# Designing a minibinder against a Victivallis anti-sigma factor antagonist

The starting design is a 79-residue minibinder, and its target is an anti-sigma factor antagonist from *Victivallis*, possibly one domain of the full protein. Proteins of this family typically help control transcription by binding anti-sigma factors.

Target sequence: MELDFKSENGVTVLTMSGRLDSATSGPAEQKISEELSRGGSWIVLMRDLEYVSSAGLRVFLLMAKRLRAAGGKLALAEPAPGVREVLDISGFSTIFTICGDLNDARTALQ

Starting design: MSKVEKFFEKMGIEDYDKDEVERGVVNYPVNEDGMFLIFPENVLAFKDGDEEIIVDLNDEDADEELEEIKKIIDKRLSQ

Structure prediction before any mutation:
């Protein structure tokens, strides 16, 4: 599981690569928590995210909770079809903005 | 009894499907748009129009956040 953080103009794009499962979720959550001090709004770019388990979904939920508490917003961008299906079944589209590409996610955060 | 079921009992929320609680999704209509979403790993989301609250039930602050949800529900029911 690889995490890449790039911030510009008050928006952080987190690129997640690999598998977000019960083995990788704890370390990922810890690293993300350290980087939340960047502030602002975030986009999780999921283009290279191959798999998400229930433990992985919790990472996104806790990110959203912390960002919203600090006045920021969170969008999810470019989920592969399999990951998108998991997000849809889990009810994420009810509480998250999910966009088909990064530019739409940037627009949604404005 | 799960933390979610204990909260629902405290709220007097009786009109729910127990299988939905075990499967992680429960709709509770405070109004036409109100719901709880129950996620694996002890996370509860409350949504009612523009009100959205995410509670980590493992967190020490969970009870305080659940009380905040209760206040929102009580206010809407009094309207």
């Amino acid at each position: 599981m690889e995490l890449d953080f790039k911030s510009e103009n008050g928006v952080t794009v987190l690129t997640m690569s690999g598998r977000l499962d019960s083995a990788t979720s704890g370390p990922a959550e810890q690293k993300i928590s350290e980087e939340l001090s960047r502030g602002g709004s975030w986009i999780v770019l999921m283009r290279d995210l191959e798999y998400v388990s229930s433990a992985g979904l919790r990472v996104f939920l806790l990110m959203a909770k912390r960002l919203r508490a600090a006045g920021g917003k969170l969008a999810l961008a470019e989920p592969a079809p399999g990951v998108r299906e998991v997000l849809d079944i889990s009810g994420f589209s009810t509480i998250f903005t999910i966009c088909g590409d990064l530019n739409d996610a940037r627009t949604a955060l404005q | 009894m799960s933390k979610v079921e204990k909260f629902f009992e405290k709220m007097g929320i009786e009109d729910y499907d127990k299988d939905e609680v075990e499967r992680g999704v429960v709709n509770y209509p405070v109004n036409e748009d109100g719901m709880f979403l129950i996620f694996p790993e002890n996370v509860l989301a409350f949504k009612d129009g523009d009100e959205e609250i995410i509670v980590d039930l493992n967190d020490e602050d969970a009870d305080e956040e659940l009380e905040e949800i209760k206040k929102i529900i009580d206010k809407r029911l009094s309207q």

The binder lies across target helices and a short loop at Gly91. From its strand 2, Leu37 touches the target's Gly91 and Thr94, Phe39 covers Leu61, Phe92 and Ile95, and Pro40 rests on Ser54. Strand 3 adds Val43 against Leu61, and strand 4 adds Ile54 against Ala64 and Lys65. Charged pairs frame this surface: binder Glu52 with target Arg68, Asp56 with Arg58, and Glu65 with Lys65.

Structures and outcomes alike are computed: every gain or loss below is a predicted change in binding, and none has been measured. Each variant is built from the best design so far, called the parent.

## The strands and the Glu41 loop

The first variant carries Met35→Leu/Ile54→Lys. It far underperforms the parent in silico, so the parent stays. Met35, in strand 2, has only slight contact with the target's Thr94. Ile54, in strand 4, lies against Ala64 and Lys65, and its backbone hydrogen-bonds to Lys65. The variant's own pose is too uncertain to read. A likely problem is Lys54, which brings a positive charge up to the target's positive Lys65.

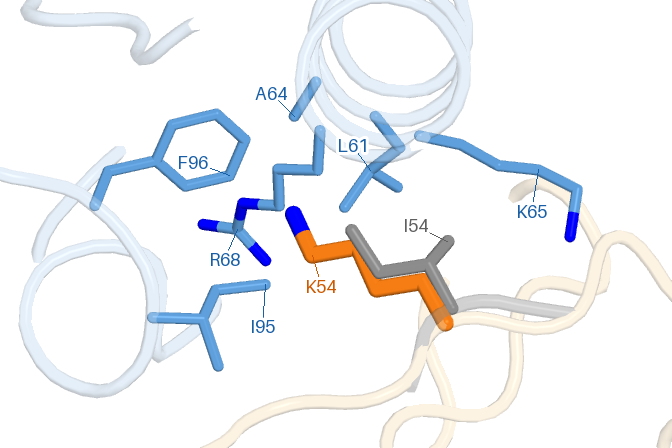
Ile54→Lys laid onto the earlier design's pose, near target Leu61, Ala64, Lys65 and Arg68; old side chain gray, new one orange, target residues blue. The close-ups each come from a single predicted structure, whose polar contacts are dashed; a bond that most other predictions lack is treated as absent in the text.

Next comes Val43→Glu/Asn58→Asp, which also far underperforms in silico and is dropped. Val43, in strand 3, rests on the target's Leu61, while Asn58, in a loop, only grazes Arg58. No reliable contacts can be assigned afterward. Glu43 probably suits the spot poorly, since it sets a charge against nonpolar Leu61.

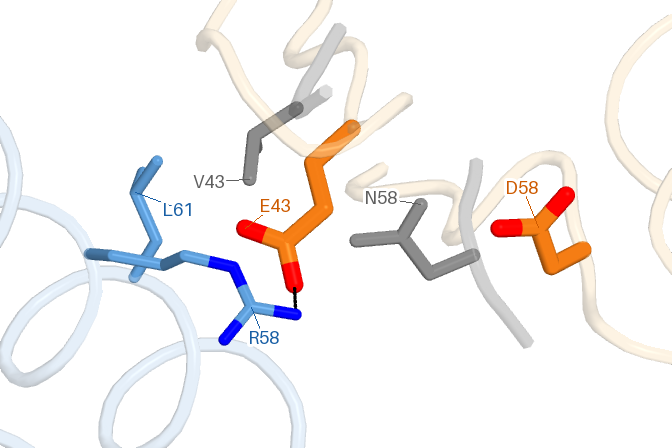
Val43→Glu and Asn58→Asp, with target Arg58 and Leu61.

Glu41→Gln/Ile54→Met performs on a par with the parent in silico, and the parent is kept. Glu41 sits in the loop after strand 2, touching the target's Ala55 and Arg58. Gln41 keeps the backbone hydrogen bond to Arg58, adds one to Ser54, and reaches Leu57 and Leu61, though it leaves Ala55. Met54 holds every contact of Ile54 and adds Leu61. Elsewhere, Pro40 lets go of Ser54, and Lys47 trades its packing on Thr94 for a hydrogen bond to that residue's backbone. Met is nonpolar like Ile, which may be why strand 4 accepts it.

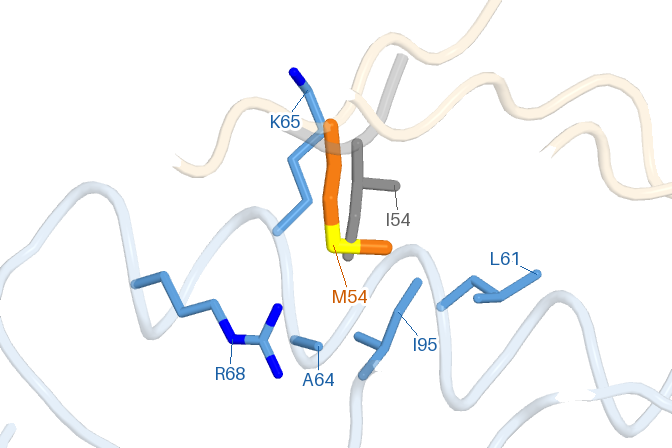
Ile54→Met, with target Leu61, Ala64, Lys65, Arg68 and Ile95.

Glu41→Gln/Val43→Pro far underperforms in silico, and the parent stands. It alters the same loop residue, at Ala55 and Arg58, together with the strand 3 residue on Leu61. The prediction gives no dependable new contacts. Gln41 is tolerated beside Met54, which casts suspicion on Pro43 without proving it. Pro is nonpolar, as Val is, so polarity doesn't explain the loss.

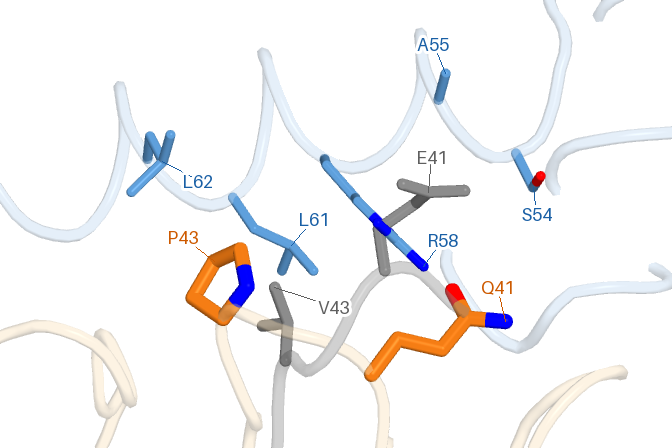
Glu41→Gln and Val43→Pro, with target Ser54, Ala55, Arg58, Leu61 and Leu62.

## Beyond the contact surface, strand 4 and helix 3

Tyr16→Phe/Lys71→Ser makes no clear difference in silico, and the parent continues. Tyr16 is in a loop and Lys71 in helix 3. Neither has a lasting contact with the target, before or after, so a flat result is unsurprising.

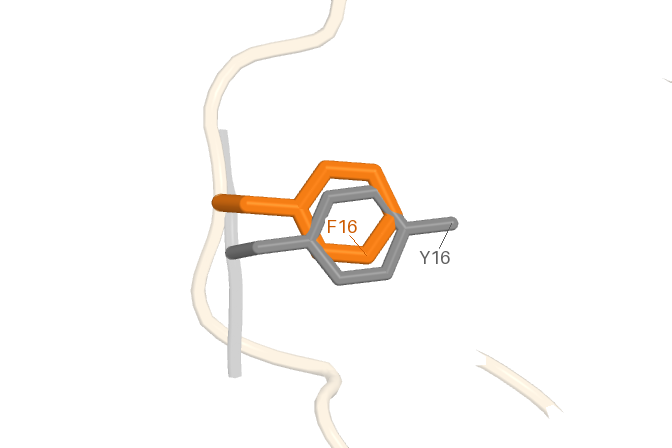
Tyr16→Phe, with no target residue close enough to be drawn.

With Ile54→Gln/Asp56→Asn, the variant far underperforms the parent in silico and isn't carried forward. Both residues are in strand 4. Ile54 covers the target's Ala64 and Lys65, while Asp56 pairs with Arg58 and touches Leu62. The new arrangement can't be trusted in detail, but Asn is uncharged and cannot form the salt bridge to Arg58. That loss probably matters, although Gln54 could contribute too.

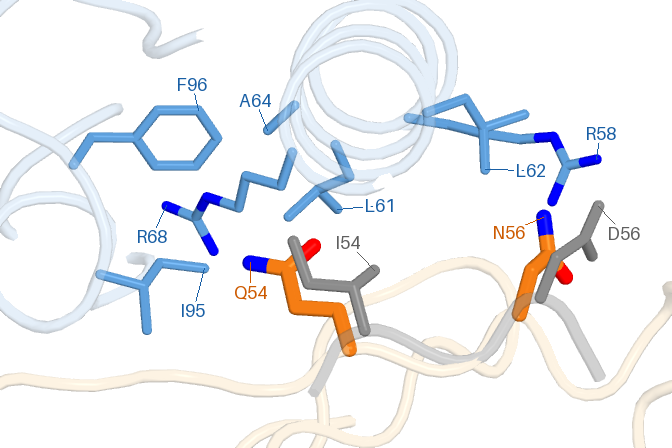
Ile54→Gln and Asp56→Asn laid onto the earlier design's pose, near target Arg58, Leu61, Leu62 and Ala64.

Lys47→Phe/Ile54→Val is another pair that far underperforms in silico, leaving the parent in place. Lys47, in strand 3, rests on the target's Thr94, and Ile54 keeps its place on Ala64 and Lys65. No clear interface emerges for the pair. Val is smaller than Ile and may cover less of the target, but nothing here separates its effect from that of Phe47.

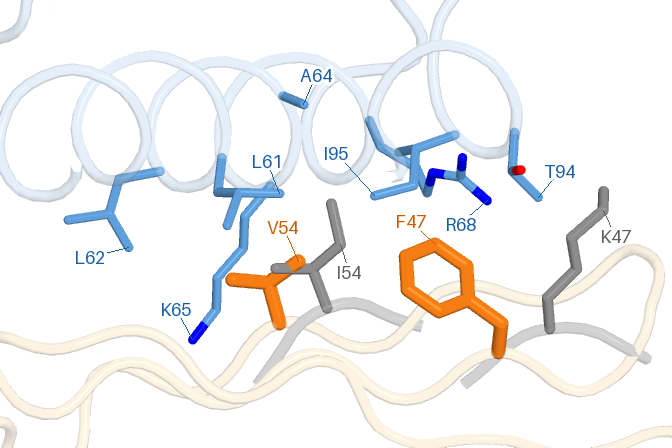
Lys47→Phe and Ile54→Val, with target Ala64, Lys65, Thr94 and Ile95.

Met35→Phe/Glu65→Ile far underperforms in silico as well, and the parent remains. Met35 makes only light contact with the target's Thr94, whereas Glu65, in helix 3, forms a salt bridge with Lys65. The variant's contacts stay unresolved. Ile has no charge to offer Lys65, a plausible source of the loss, though Phe35 isn't cleared.

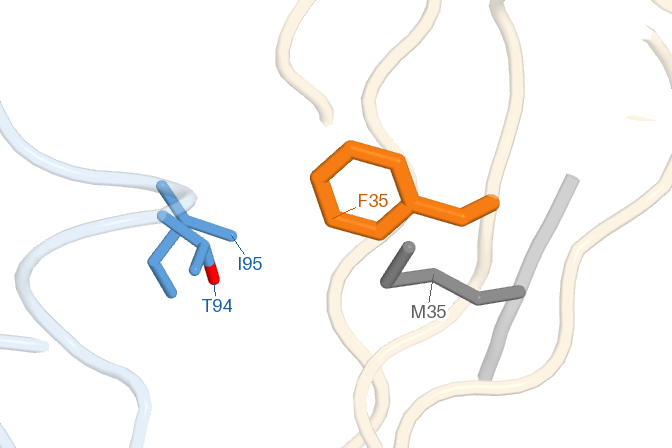
Met35→Phe, with target Thr94 and Ile95.

## Strands 2 and 3 facing the Gly91 loop

Leu37→Gln/Val43→Tyr underperforms the parent in silico, plainly but less severely, and is set aside. Leu37, in strand 2, touches the target's Gly91 and Thr94, and Val43 touches Leu61 from strand 3. How the new side chains sit is unclear. Tyr43 is much bulkier than Val and may not fit, while Gln37 gives up a nonpolar side chain, so the blame can't be divided.

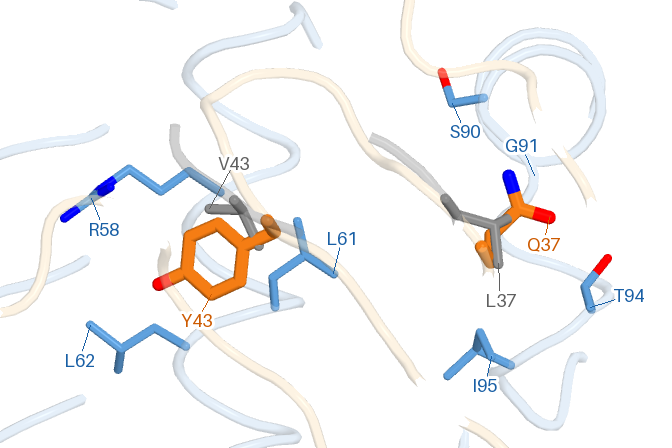
Leu37→Gln and Val43→Tyr, with target Arg58, Leu61, Gly91 and Thr94.

Phe39→Asp/Glu41→Asp likewise underperforms by a plain margin in silico, and the parent holds. Phe39, in strand 2, covers the target's Leu61, Phe92 and Ile95, and Glu41 lies by Ala55 and Arg58. The model doesn't settle on a firm pose. Asp39 would replace a large aromatic ring with a small charge against a nonpolar patch, the likelier weakness here, though Asp41 is untested alone.

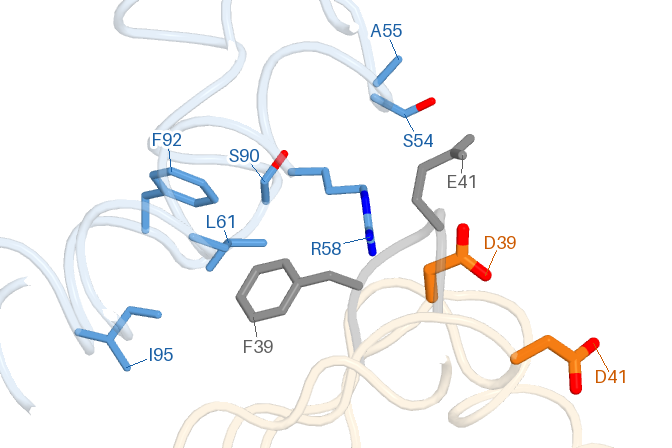
Phe39→Asp and Glu41→Asp laid onto the earlier design's pose, near target Ala55, Arg58, Leu61, Phe92 and Ile95.

Tyr28→Ile/Pro40→Val outperforms the parent in silico and becomes the new parent. Residue 28, in the loop before strand 2, has no stable target contact either way. At the end of strand 2, Pro40 touches only the target's Ser54, while Val40 also reaches Leu57, Arg58 and Leu61. Around them, Val25 gains Ser54 and Ser90 and Phe36 gains Thr94, while Leu37 gives up Thr94 and Phe39 gives up Leu61 and Phe92. The broader nonpolar contact of Val40 may help, but Ile28 can't be ruled out as a contributor.

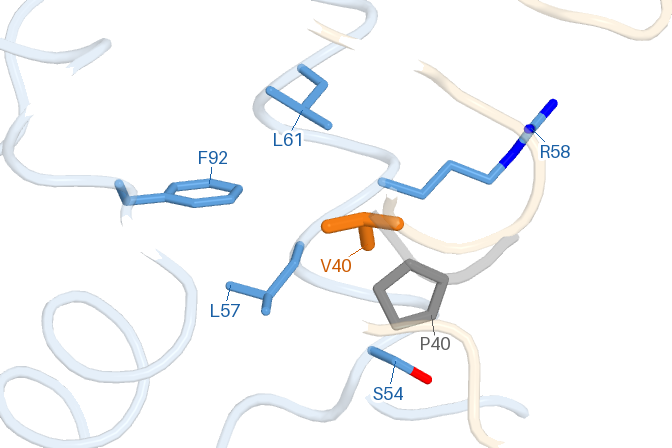
Pro40→Val, with target Ser54, Leu57, Arg58, Leu61 and Phe92.

Val40→Arg/Asp56→Gln, built on that design, far underperforms it in silico, so the parent with Ile28 and Val40 stays. Val40 spans the target's Ser54, Leu57, Arg58 and Leu61, and Asp56 holds its salt bridge with Arg58. The replacements have no clear placement. Arg40 would put a positive charge near Arg58, and Gln56 would remove the negative charge that pairs with it. Either could hurt.

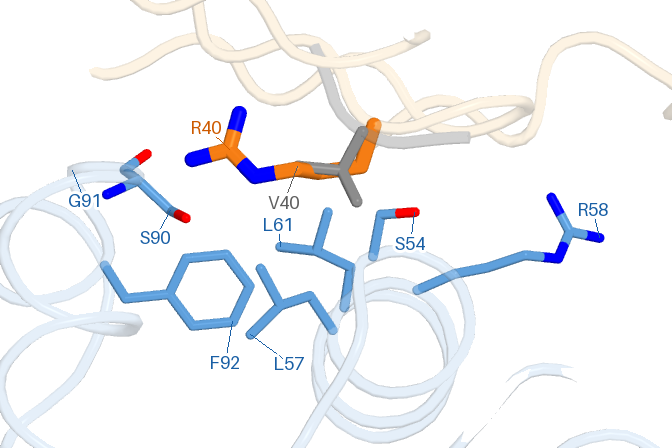
Val40→Arg laid onto the earlier design's pose, near target Ser54, Leu57, Arg58, Leu61 and Phe92.

## The loop before strand 2, and its neighbors

Val26→Pro/Val43→Thr outperforms the parent in silico, and both substitutions are carried forward. Val26 has no lasting contact in its loop, while Pro26 touches the target's Leu57 and Ser90. In strand 3, Val43 now lies against Arg58, Leu61 and Leu62. Thr43 keeps Leu61 and hydrogen-bonds to Arg58. Ile28 gains Ser90 and Gly91, and Val40 gains Phe92 but drops Arg58. Val25 loses both its serine contacts. Thr is small and polar, so it can plausibly serve both Leu61 and Arg58, but the share due to Pro26 is unknown.

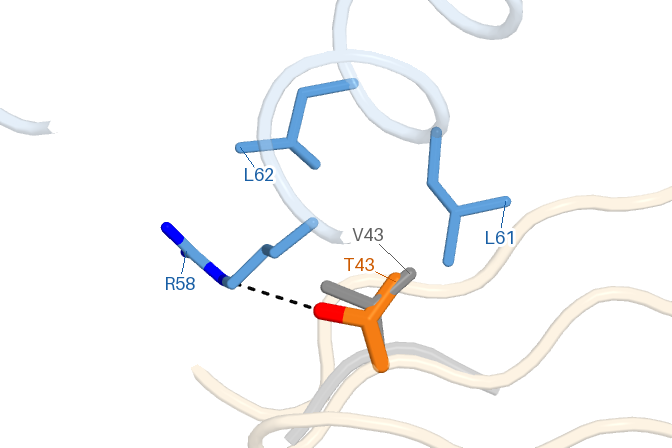
Val43→Thr, with target Arg58, Leu61 and Leu62.

Lys47→Leu/Leu77→Lys outperforms the parent in silico and takes its place. Residue 47, in strand 3, moves from the target's Ile95 to Thr94. Residue 77, in helix 3, has no steady contact before or after. Phe36 adds Gly91 and Ile95, while Glu52 loses its backbone hydrogen bond to Arg68 and its packing there. The wider reach of Phe36 may be what helps, but the contacts don't show which substitution is responsible.

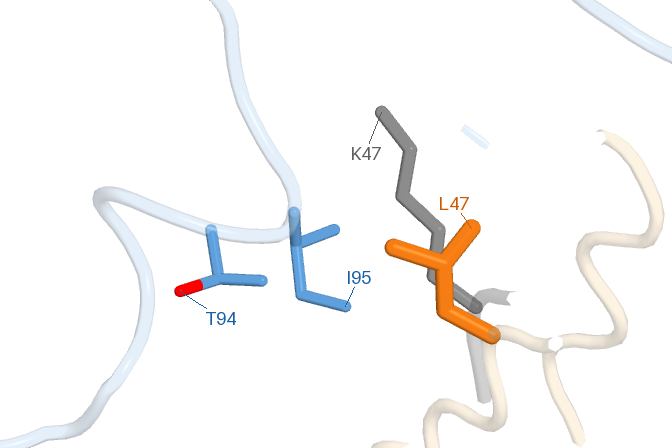
Lys47→Leu, with target Thr94 and Ile95.

Pro29→Ile/Glu41→Gln is level with the parent in silico, and the parent is retained. Residue 29, in the loop before strand 2, has no stable target contact in either form. Glu41 and Gln41 both touch the target's Ser54, Ala55 and Arg58, and with Gln the backbone also hydrogen-bonds to Arg58. With the contacts so alike, little change is expected.

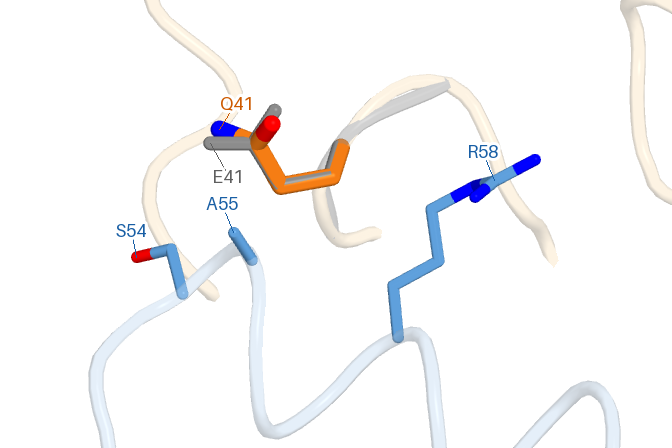
Glu41→Gln, with target Ser54, Ala55 and Arg58.

Pro26→Ile/Glu65→Asp far underperforms in silico, and the parent keeps Pro26 and Glu65. Ile26 loses the loop's hold on the target's Leu57 and Ser90, while Asp65 still forms the salt bridge with Lys65. Val25 gains Ser54, and Val40 gains Arg58 and Leu61, but Ile28 leaves Ser90 and Phe36 leaves Gly91 and Thr94. The lost contacts around the loop fit the drop in direction, but don't fully explain its size.

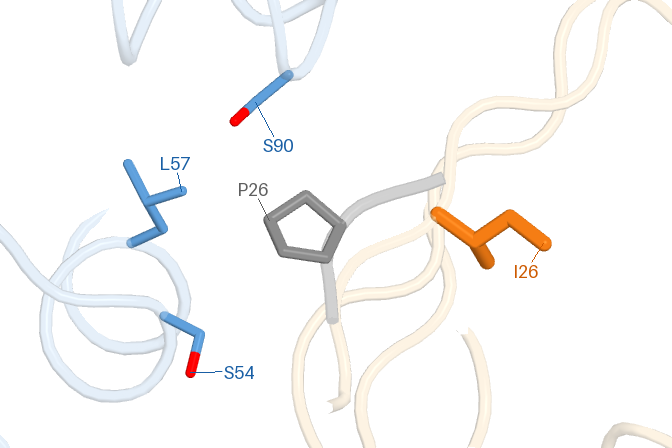
Pro26→Ile, with target Ser54, Leu57 and Ser90.

Phe36→Asn/Leu47→Lys underperforms the parent in silico by a plain margin and is not adopted. In strand 2, Phe36 spans the target's Gly91, Thr94 and Ile95, while Asn36 keeps only Thr94. Lys47 swaps Leu47's contact with Thr94 for packing on Ile95 and a hydrogen bond to its backbone. Pro26 exchanges Leu57 for Ser54, Val40 gains Leu61, and Glu41 gains a hydrogen bond to Ser54, but Glu52 loses its salt bridge with Arg68. Asn is smaller than Phe and not aromatic, so it probably covers too little, though Lys47 may share the cost.

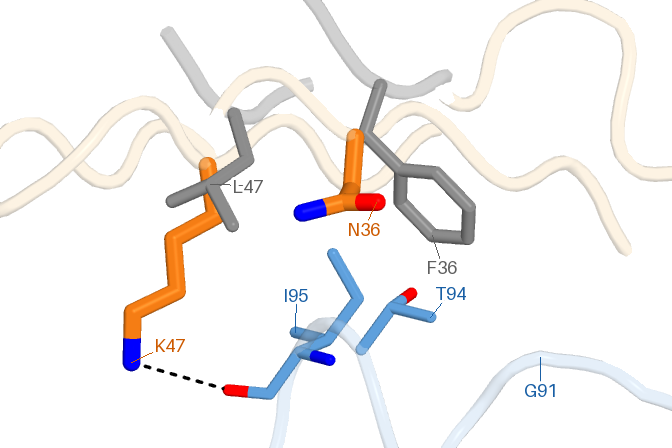
Phe36→Asn and Leu47→Lys, with target Gly91, Thr94 and Ile95.

## The complete interface

The overall best is the parent of that comparison, with Pro26, Ile28, Val40, Thr43, Leu47 and Lys77. It far outperforms the starting design in silico, and its modelled interface is confident.

Final design: MSKVEKFFEKMGIEDYDKDEVERGVPNIPVNEDGMFLIFVENTLAFLDGDEEIIVDLNDEDADEELEEIKKIIDKRKSQ

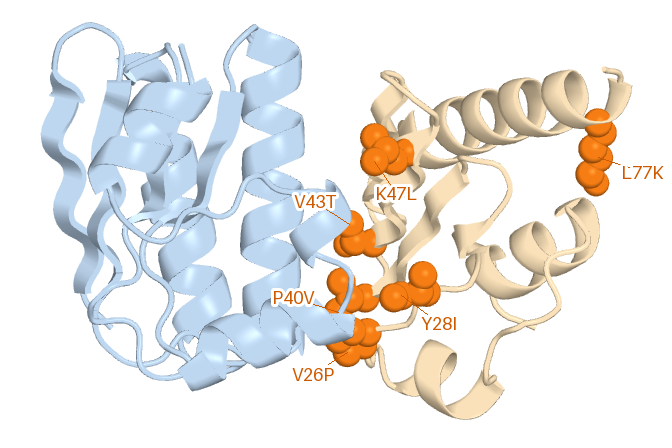
The whole final complex, target pale blue and binder pale orange, with the side chains that differ from the start as orange spheres.

## What this target wants from a binder

The predictions favor a nonpolar center with charges at its edges. Phe36 belongs over Gly91, Thr94 and Ile95, with Ile38 beside it on Phe92 and Ile95. Val40 suits Ser54, Leu57 and Phe92, and Arg looks like a poor choice there. At position 54, Ile or Met fits against Leu61, Ala64 and Lys65. Lys, Gln and even Val all appear in losing pairs, so being nonpolar may not be enough.

Position 43 favors something small that can meet both Leu61 and Arg58, as Thr does; Glu, Pro and Tyr each sit in variants that fare worse. Leu47 is the better-supported choice beside Thr94, although Lys also occurs in workable designs. In the loop before strand 2, Pro26 is favored over Val or Ile, always with a second substitution in play.

Among the charges, Asp56 opposite Arg58 is worth keeping, since both uncharged replacements fall in variants that do far worse. Glu65 opposite Lys65 also looks worth keeping: Ile and even Asp accompany large losses, though never alone. Glu52 faces Arg68 and is never itself varied. Position 41 is more forgiving, with Glu and Gln nearly interchangeable when their partner is benign.

What to avoid, on this evidence, is a charge against the nonpolar center, or the loss of a negative charge facing Arg58. Because every variant pairs two substitutions, these remain leanings rather than rules.